The starting design is an antibody Fv against an Amphi-Trp domain-containing protein from Mycobacteriales.

Target: MKKPGKLLKSKATFTRDELANLLEDLAARVRDGELTLGQGKGQVSMDLPETFTVEMEVQNTGKRVLKRELELEIEWPIEADGTPLEGRDPRAGFTVN

Starting design: VH: QVQLQESGAELMKPGASVKLSCKTSGYTFTSYAIEWLKQRPGHGLEWVGEIRPYNGKTKYNEKFKGRATFTADTSSNMAYMQLSSLTTEDSAIYYCARKDPELVYAIAYWGQGTSVTVSS VL: DIVMTQSPSSLSVSAGEKVTLSCKSSQSLFDYLMMENALAWYQQKPGQAPKLLIYGASTRYSGVPDRFTGSGSGTDFTLTISSVQAEDLAVYYCQNHKSTPLTFGAGTKLELK

Structure prediction before any mutation:
């Protein structure tokens, strides 16, 4: 692909409990092997593979207000139509930048 | 037009096995899970489980664990449920259905139902 | 497992009356990924498969008359029929779609006098 597209962008302020609920819902859908985000015209649905590449990064950012950012990146190869490629691509451990 | 067409009624003896089929059309078969549901007369609906045709992955309701087996044939767009060790409690109408993430995972498309009768 | 409790189990009303059906879940059905309640309502007439009426607790499915209104959130949901018609004779089911196993209420049977 020459330039990957952005399928969804969402931003909201969450309390600690709301964030925990979001993460629990995400975990349940990972176990199901199917994930749907949003609703209506901006909805994105995807099937999930058996294995993932996971990267985790923590960094401090910001000029006037210092912020701490936790980033979790979960990726897997796909066919052109978005169907997961069920290959053997196990990765051990996390990579920290 | 999305359609799910189920096989015909089955009359079975206790202890036998039955295999029900669900022919799908009007959509990309590998893009959606197929749900199987049971409804006994005078009872509500009970989820038997689901199959994801693109990789054959299945989930079963614990109440049917070990007796229900789902398969899918992507070349013919057919889903199957086999139920073994039948008892009279398995007498019911069985539905295949498609849940839709666009509908918050609600089920808009149902087969017409297959009646299974288990009697001595 | 999420338990779905419907009430009443049956009711008998005259055509044109307003009815309200209750559905309660043992756990919250709000889905934070979709930002919507994973609750559906179905109508089932004798000898037929269920038909979807309401999804996301409050959104009418295509072709469903606007006399059917879903409401509620979290654990408490209602289906309201603002003016019951003769063709509304059916059993109504609510359904959890938050987690597996998918679970249904026992149903409410609507009869016309």
């Amino acid at each position: 692909m020459k330039k990957p597209g952005k399928l969804l962008k969402s931003k909201a302020t969450f309390t600690r409990d709301e964030l925990a609920n979001l993460l629990e819902d995400l975990a349940a859908r990972v176990r199901d092997g199917e994930l749907t985000l949003g609703q209506g015209k901006g909805q994105v649905s995807m099937d999930l593979p058996e294995t993932f590449t996971v990267e985790m990064e923590v960094q401090n950012t910001g000029k006037r207000v210092l912020k701490r950012e936790l980033e979790l990146e979960i990726e897997w190869p796909i066919e052109a139509d978005g169907t997961p490629l069920e290959g053997r691509d196990p990765r051990a451990g996390f990579t920290v930048n | 037009q999305v359609q799910l067409q189920e096989s015909g009624a089955e009359l079975m003896k206790p202890g036998a096995s039955v295999k029900l089929s669900c022919k799908t059309s009007g959509y990309t078969f590998t893009s959606y899970a197929i749900e199987w549901l049971k409804q006994r007369p005078g009872h509500g609906l009970e989820w038997v489980g689901e199959i994801r045709p693109y990789n054959g992955k299945t989930k079963y309701n614990e109440k049917f664990k070990g007796r229900a087996t789902f398969t899918a044939d992507t070349s013919s767009n057919m889903a199957y449920m086999q139920l073994s060790s039948l008892t009279t409690e398995d007498s019911a109408i069985y539905y295949c259905a498609r849940k839709d993430p666009e509908l918050v995972y609600a089920i808009a498309y149902w087969g017409q139902g297959t009646s299974v009768t288990v009697s001595s | 497992d999420i338990v779905m409790t419907q009430s009443p189990s049956s009711l008998s009303v005259s055509a044109g009356e307003k009815v309200t059906l209750s559905c309660k879940s043992s756990q919250s059905l709000f889905d934070y990924l979709m930002m919507e309640n994973a609750l559906a309502w179905y109508q089932q007439k004798p000898g037929q498969a269920p038909k979807l009426l309401i999804y996301g607790a409050s959104t009418r499915y295509s072709g469903v008359p606007d006399r059917f209104t879903g409401s509620g959130s979290g654990t408490d949901f209602t289906l309201t029929i603002s003016s019951v018609q003769a063709e509304d004779l059916a059993v109504y089911y609510c359904q959890n779609h938050k987690s597996t196993p998918l679970t249904f209420g026992a149903g409410t049977k609507l009869e016309l006098k």

A computed assessment of the interface, not an experiment, lies behind every structure and binding effect here. H: and L: mark the antibody's heavy and light chains, numbered sequentially rather than by an antibody scheme; unprefixed residues are the target's.

The light chain's CDR-L1 loop lies against a target helix and the neighboring strand, with L:Tyr32 and L:Leu33 packing on Leu22 and its surroundings. The heavy chain forms salt bridges to Asp32, Glu34 and Glu50.

## Round 1

L:M34L/M35R/K98Y replaces a methionine resting on Thr36, another with a backbone hydrogen bond to Gln39, and a lysine paired with Asp25. Modeled together, the mutations appear to impair binding severely. No reliable pose emerges; losing the Asp25 salt bridge may contribute.

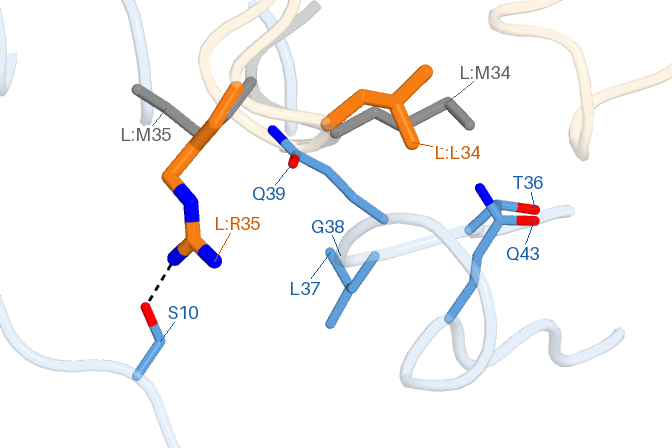
L:M34L/M35R near Thr36 and Gln39, with old side chains gray, new ones orange and target residues blue. Dashes in these pictures mark polar contacts in a single prediction; only those that persist from model to model count as bonds in the text.

## Round 2

H:K57F/Y105S with L:L33F alters the partner of Glu50, a tyrosine touching Arg29 and Thr36, and the leucine between helix and strand. Predicted binding is far worse than for the best design so far. The antibody cannot be placed confidently, leaving the cause unclear.

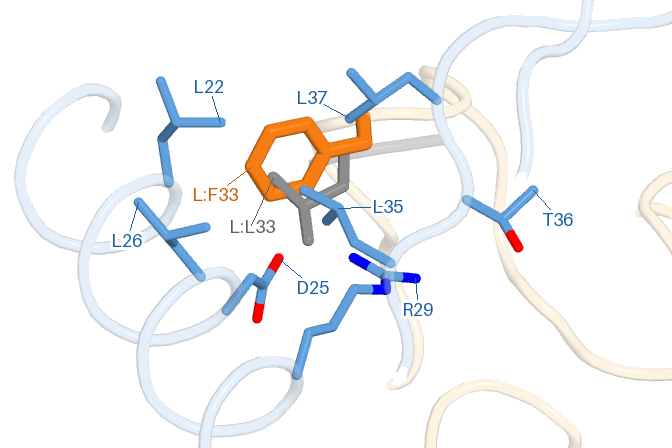
L:L33F among Leu22, Leu26, Leu35 and Leu37.

## Round 3

H:R52W/Y105N with L:K98Y/T100R changes the partners of Glu34, Arg29 and Asp25, plus a threonine without steady contact. The prediction flags a large affinity loss. The pose is uncertain, but neutral aromatics cannot replace two salt bridges, a plausible cost.

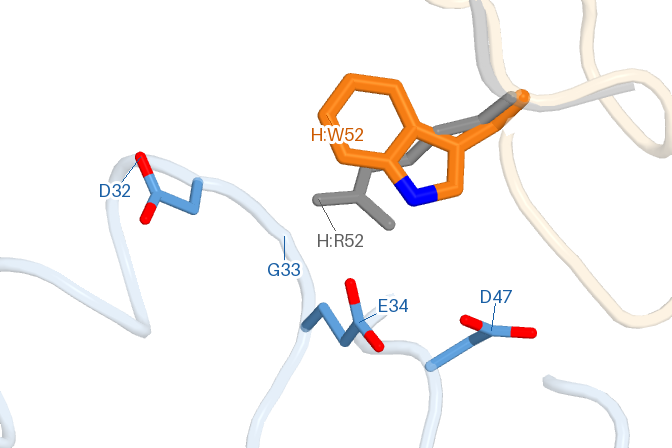
H:R52W near Asp32 and Glu34, overlaid on the earlier design's pose.

## Round 4

H:R52L/Y54F/P101G with L:D31I replaces residues touching Glu34, Asp47 and Pro84, Thr36 and Gln43, and Arg29, respectively. In the model, binding appears greatly weakened. No dependable pose results, perhaps because the charges pairing with Glu34 and Arg29 both disappear.

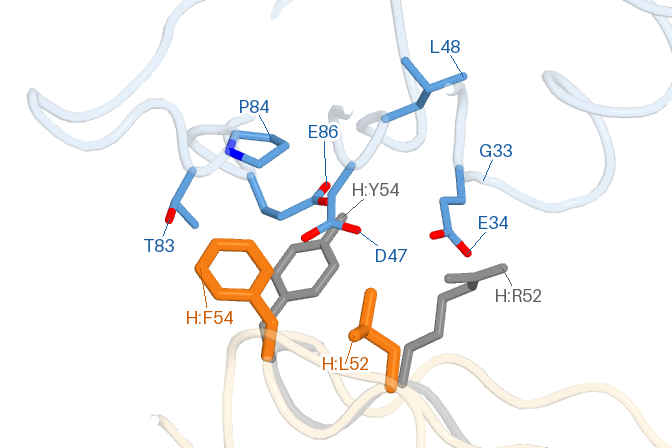
H:R52L/Y54F near Glu34, Asp47 and Pro84, overlaid on the earlier design's pose.

## Round 5

H:Y54I/P101N with L:F30Y/E36N changes the tyrosine on Asp47 and Pro84, the proline on Thr36, and residues grazing Asp25 and Gln39. Computed binding falls far below the best design so far. Without a trustworthy pose, contacts offer no explanation.

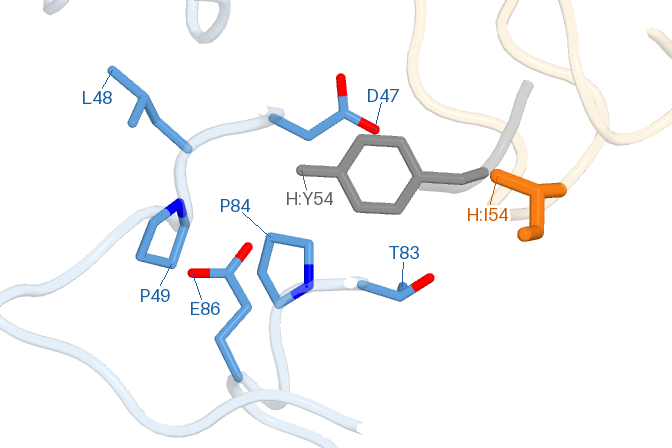
H:Y54I near Asp47 and Pro84.

## Round 6

H:Y54R/P101T/V104G revisits that tyrosine and proline and removes a valine side chain with no steady contact. The prediction signals an affinity gain, and all three carry forward.

H:Arg54 forms a salt bridge with Asp47, and H:Thr101 keeps the proline's backbone bond to Gln43. L:Met34 gains a backbone bond to Gln39, while H:Lys57 loses Glu50. A positive charge plausibly suits Asp47 better than a ring, though the mutations are not separated.

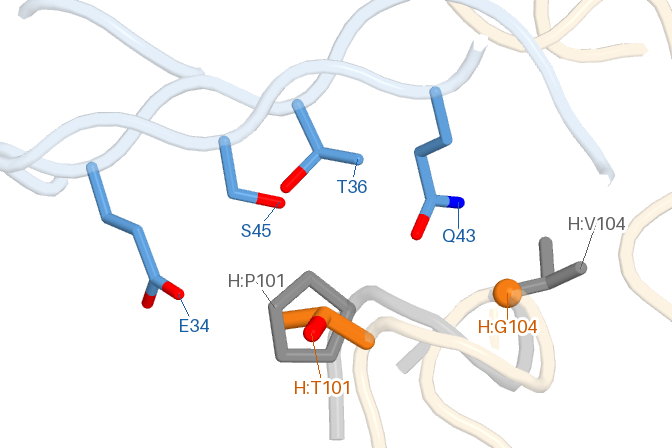
H:P101T/V104G near Thr36 and Gln43.

## Round 7

L:Y32G/L33F/E36W changes the tyrosine covering Glu18, Asn21 and Leu22, the leucine beside it, and a glutamate grazing Gln39. The modeled set appears to impair binding. L:Gly32 only brushes Leu22, L:Phe33 stays in place but exchanges Arg29 for Leu35, and L:Trp36 rests on Gln39. Stripping the ring from the helix probably outweighs the added packing.

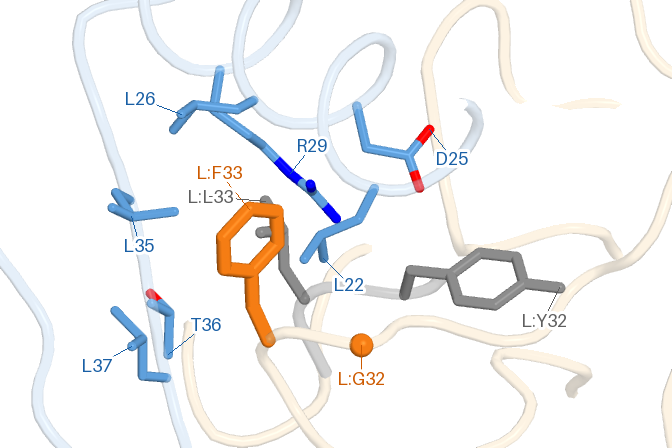
L:Y32G/L33F beside Leu22, Asp25 and Leu26.

## Round 8

H:R54K/I107M with L:T59S swaps the partner of Asp47 and two noncontacting residues. Expected binding is on par with the best design so far, which stays. H:Lys54 preserves the salt bridge, suggesting that either positive side chain serves.

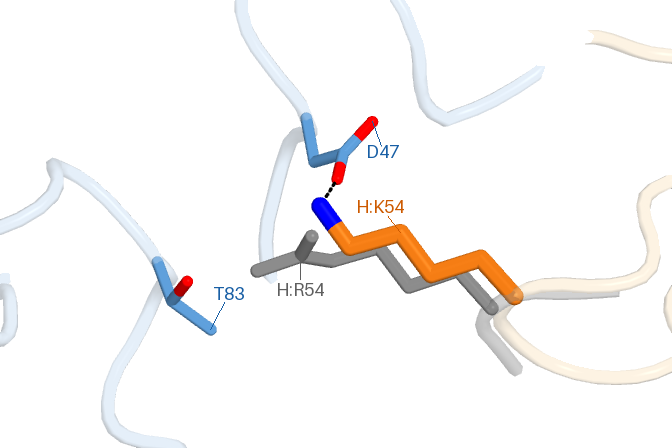
H:R54K near Asp47 and Thr83.

## Round 9

H:A108D with L:D31E/E36Q/A38L changes two noncontacting alanines, the glutamate near Gln39, and an aspartate that pairs with Arg29 but lies close to Asp25. The computed flag is a gain in affinity, and all four are kept.

L:Glu31 retains Arg29 and packs on Asp25; its extra length may ease the repulsion between acids. L:Gln36 and L:Leu38 touch the target only lightly. H:Lys99 pairs with Glu34 and H:Lys57 regains Glu50, although several hydrogen bonds go and H:Glu50 nears the like-charged Glu34. No single mutation can claim the gain.

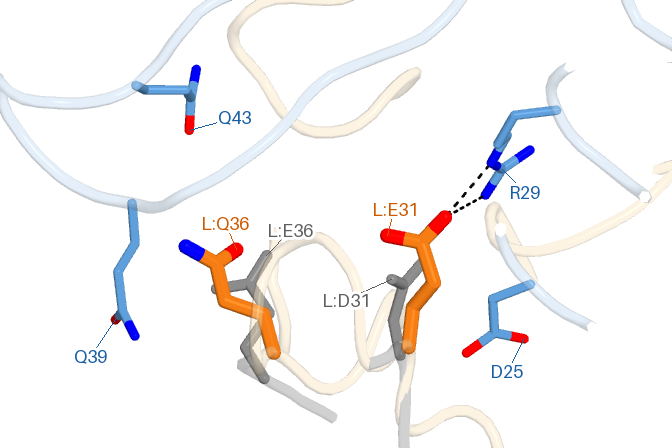
L:D31E/E36Q near Asp25, Arg29 and Gln39.

## Round 10

H:Y32H/I107L with L:T59S alters three residues lacking steady target contact. The model appears to leave binding essentially unaffected, and none is kept. The replacements also stay clear of the target, and contacts gained and lost elsewhere seem to balance.

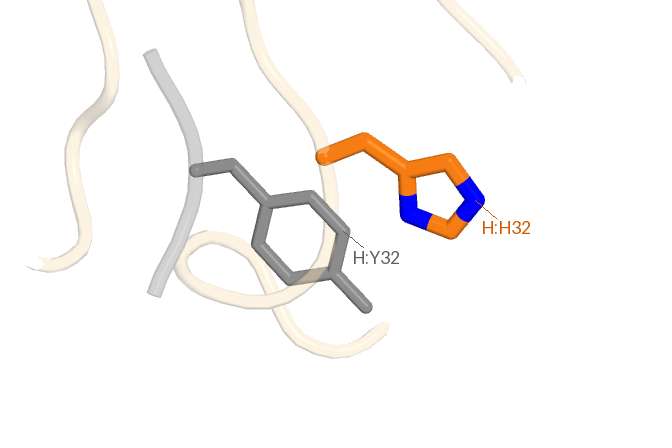
H:Y32H, with no target residue near enough to draw.

## Round 11

L:E31L/M34L/Q36E replaces the acid paired with Arg29, the methionine on Thr36, and the glutamine skimming Gln39 and Gln43. Predicted binding is much poorer than for the best design so far. The placement is unreliable; losing the Arg29 pair is one suspect, and L:M34L, shared with round 1, another.

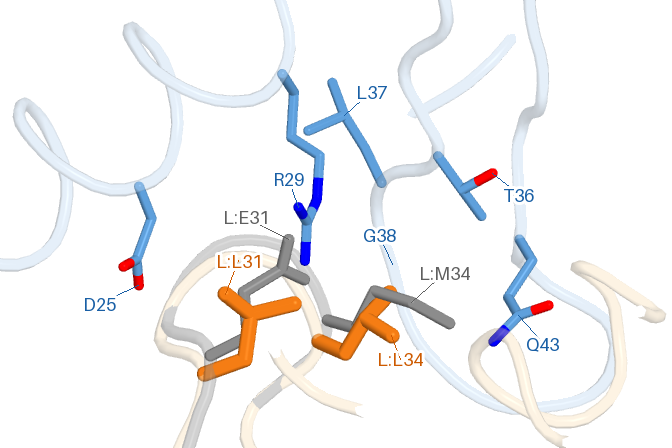
L:E31L/M34L near Asp25, Arg29 and Thr36.

## Round 12

H:R52F/T101M/E102M with L:L38F changes the arginine holding Glu34 and the Asp32–Gly33 backbone, residues with backbone bonds to Thr36 and Gln43, and a leucine grazing Arg29. The prediction points to an affinity loss.

H:Phe52 scarcely reaches Glu34, which also loses H:Lys99, and L:Phe38 makes no steady contact. The methionines pack on Glu34, Ser45 and Gln43, but nonpolar contact seems a poor substitute for salt bridges and hydrogen bonds here.

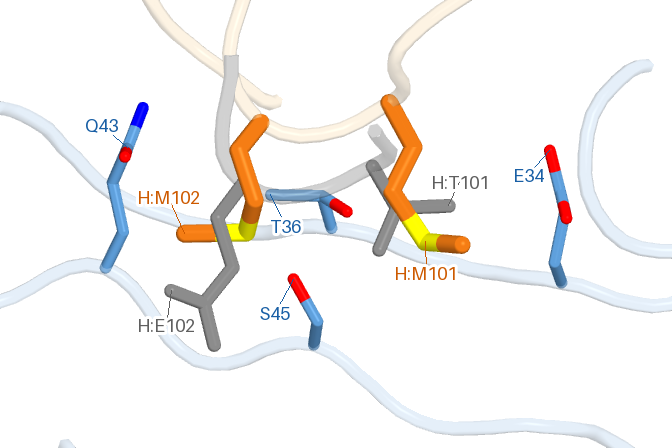
H:T101M/E102M near Glu34, Gln43 and Ser45.

## Round 13

H:R52N/R54I with L:E31R/L38Y replaces the partners of Glu34, Asp47 and Arg29, plus the leucine near Arg29. As modeled, they appear to damage binding heavily. No convincing pose forms, consistent with removing three salt bridges and setting a positive charge beside Arg29.

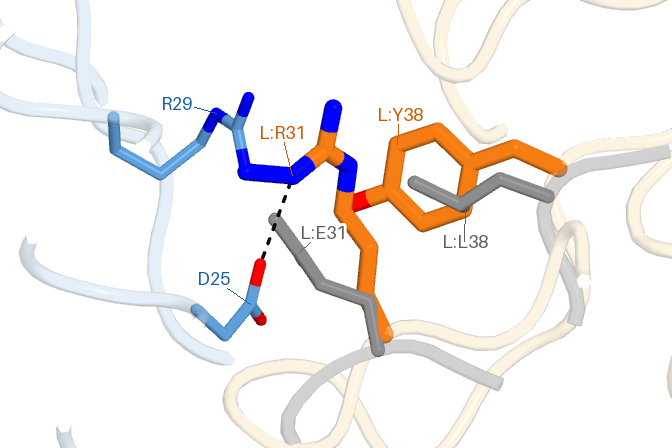
L:E31R/L38Y near Asp25 and Arg29.

## Round 14

H:D100S with L:T59S/H97S puts serine at two noncontacting positions and at a histidine brushing Arg29. Computed binding improves on the best design so far, and all three carry forward.

No new serine contacts the target steadily, so the effect is probably indirect. H:Thr101 shifts its backbone bond from Thr36 to Gln43, and L:Met34 and L:Met35 gain backbone bonds to Gln39. Glu34 loses both H:Lys99 and its unfavorable neighbor H:Glu50. Removing an acid may also help against this acidic surface.

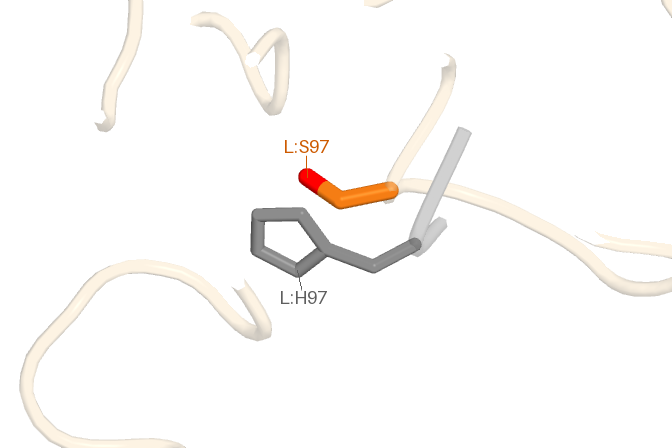
L:H97S, with no target residue within drawing range.

## Round 15

H:Y105R with L:Y32K/Q36A/K98T replaces the tyrosines on Arg29 and Leu22, the glutamine near Gln39, and the lysine paired with Asp25. A steep affinity loss is forecast. The pose is unresolved, plausibly because two rings and a salt bridge leave the helix together.

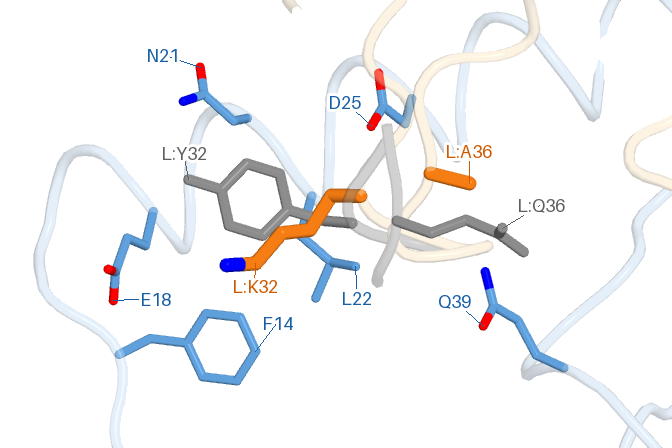
L:Y32K/Q36A near Glu18, Leu22 and Gln39.

## Round 16

H:E102D/Y105R with L:Y32H changes a glutamate skimming Gln43 and the same two tyrosines. The modeled combination appears to reduce binding sharply. H:Asp102 still skims Gln43, but H:Arg105 presses its positive charge against Arg29, and the smaller L:His32 no longer reaches Glu18. Repulsion and reduced packing are the likely costs.

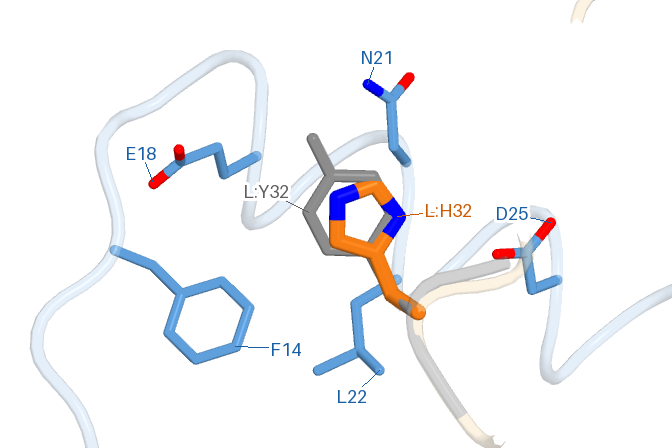
L:Y32H beside Glu18, Asn21 and Leu22.

## Round 17

H:R54T/N55R with L:K98G replaces the partners of Asp47 and Asp25 and an asparagine grazing Asp47. Predicted binding is worse than for the best design so far. H:Thr54 loses contact, and L:Gly98 keeps only the backbone bond to Arg29. H:Arg55 pairs with Glu86, apparently too little to offset two lost salt bridges.

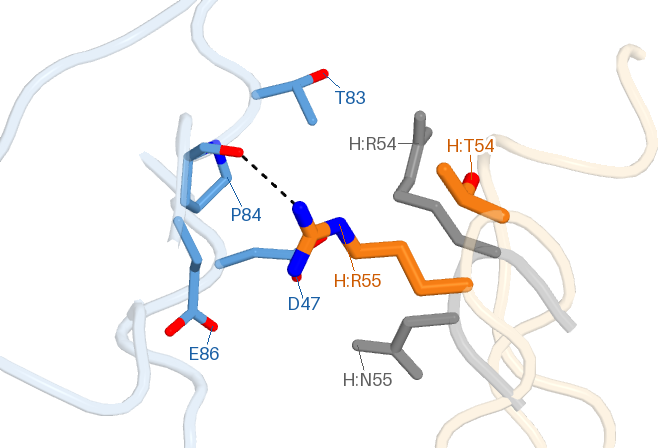
H:R54T/N55R near Asp47 and Glu86.

## What the predictions favor

The best design is that of round 14, carrying H:Y54R/D100S/P101T/V104G/A108D and L:D31E/E36Q/A38L/T59S/H97S. It is predicted to bind far better than the start, with moderate confidence in its interface.

Final design: VH: QVQLQESGAELMKPGASVKLSCKTSGYTFTSYAIEWLKQRPGHGLEWVGEIRPRNGKTKYNEKFKGRATFTADTSSNMAYMQLSSLTTEDSAIYYCARKSTELGYAIDYWGQGTSVTVSS VL: DIVMTQSPSSLSVSAGEKVTLSCKSSQSLFEYLMMQNLLAWYQQKPGQAPKLLIYGASSRYSGVPDRFTGSGSGTDFTLTISSVQAEDLAVYYCQNSKSTPLTFGAGTKLELK

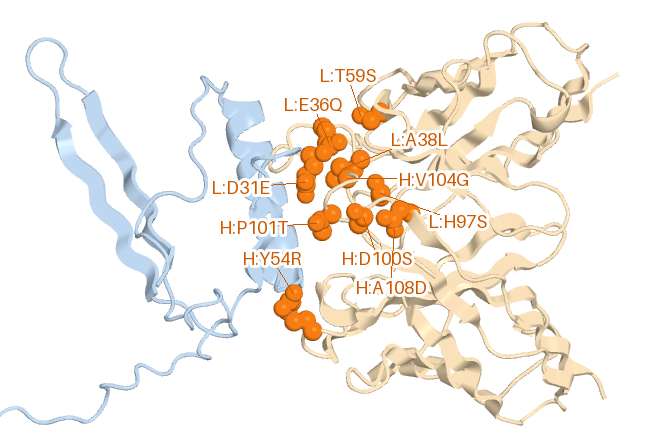
The final complex, with the target pale blue, the antibody pale orange and side chains differing from the start as orange spheres.

Because mutations always come in groups, preferences at single positions are inferences. On the helix, the predictions favor a large aromatic at L:32 over Glu18, Asn21 and Leu22, leucine at L:33 against Leu26, Leu35 and Leu37, and tyrosine at H:105 on Arg29. Backbone hydrogen bonds from L:33–35 and H:101 hold the Gly38–Gln43 loop.

Around this core, they favor matched charges: arginine at H:52 for Glu34, arginine or lysine at H:54 for Asp47, lysine at H:59 for Asp32, lysine at L:98 for Asp25, and an acid, preferably glutamate, at L:31 for Arg29. They argue against neutralizing these partners, shrinking the two tyrosines, or placing positive charge against Arg29.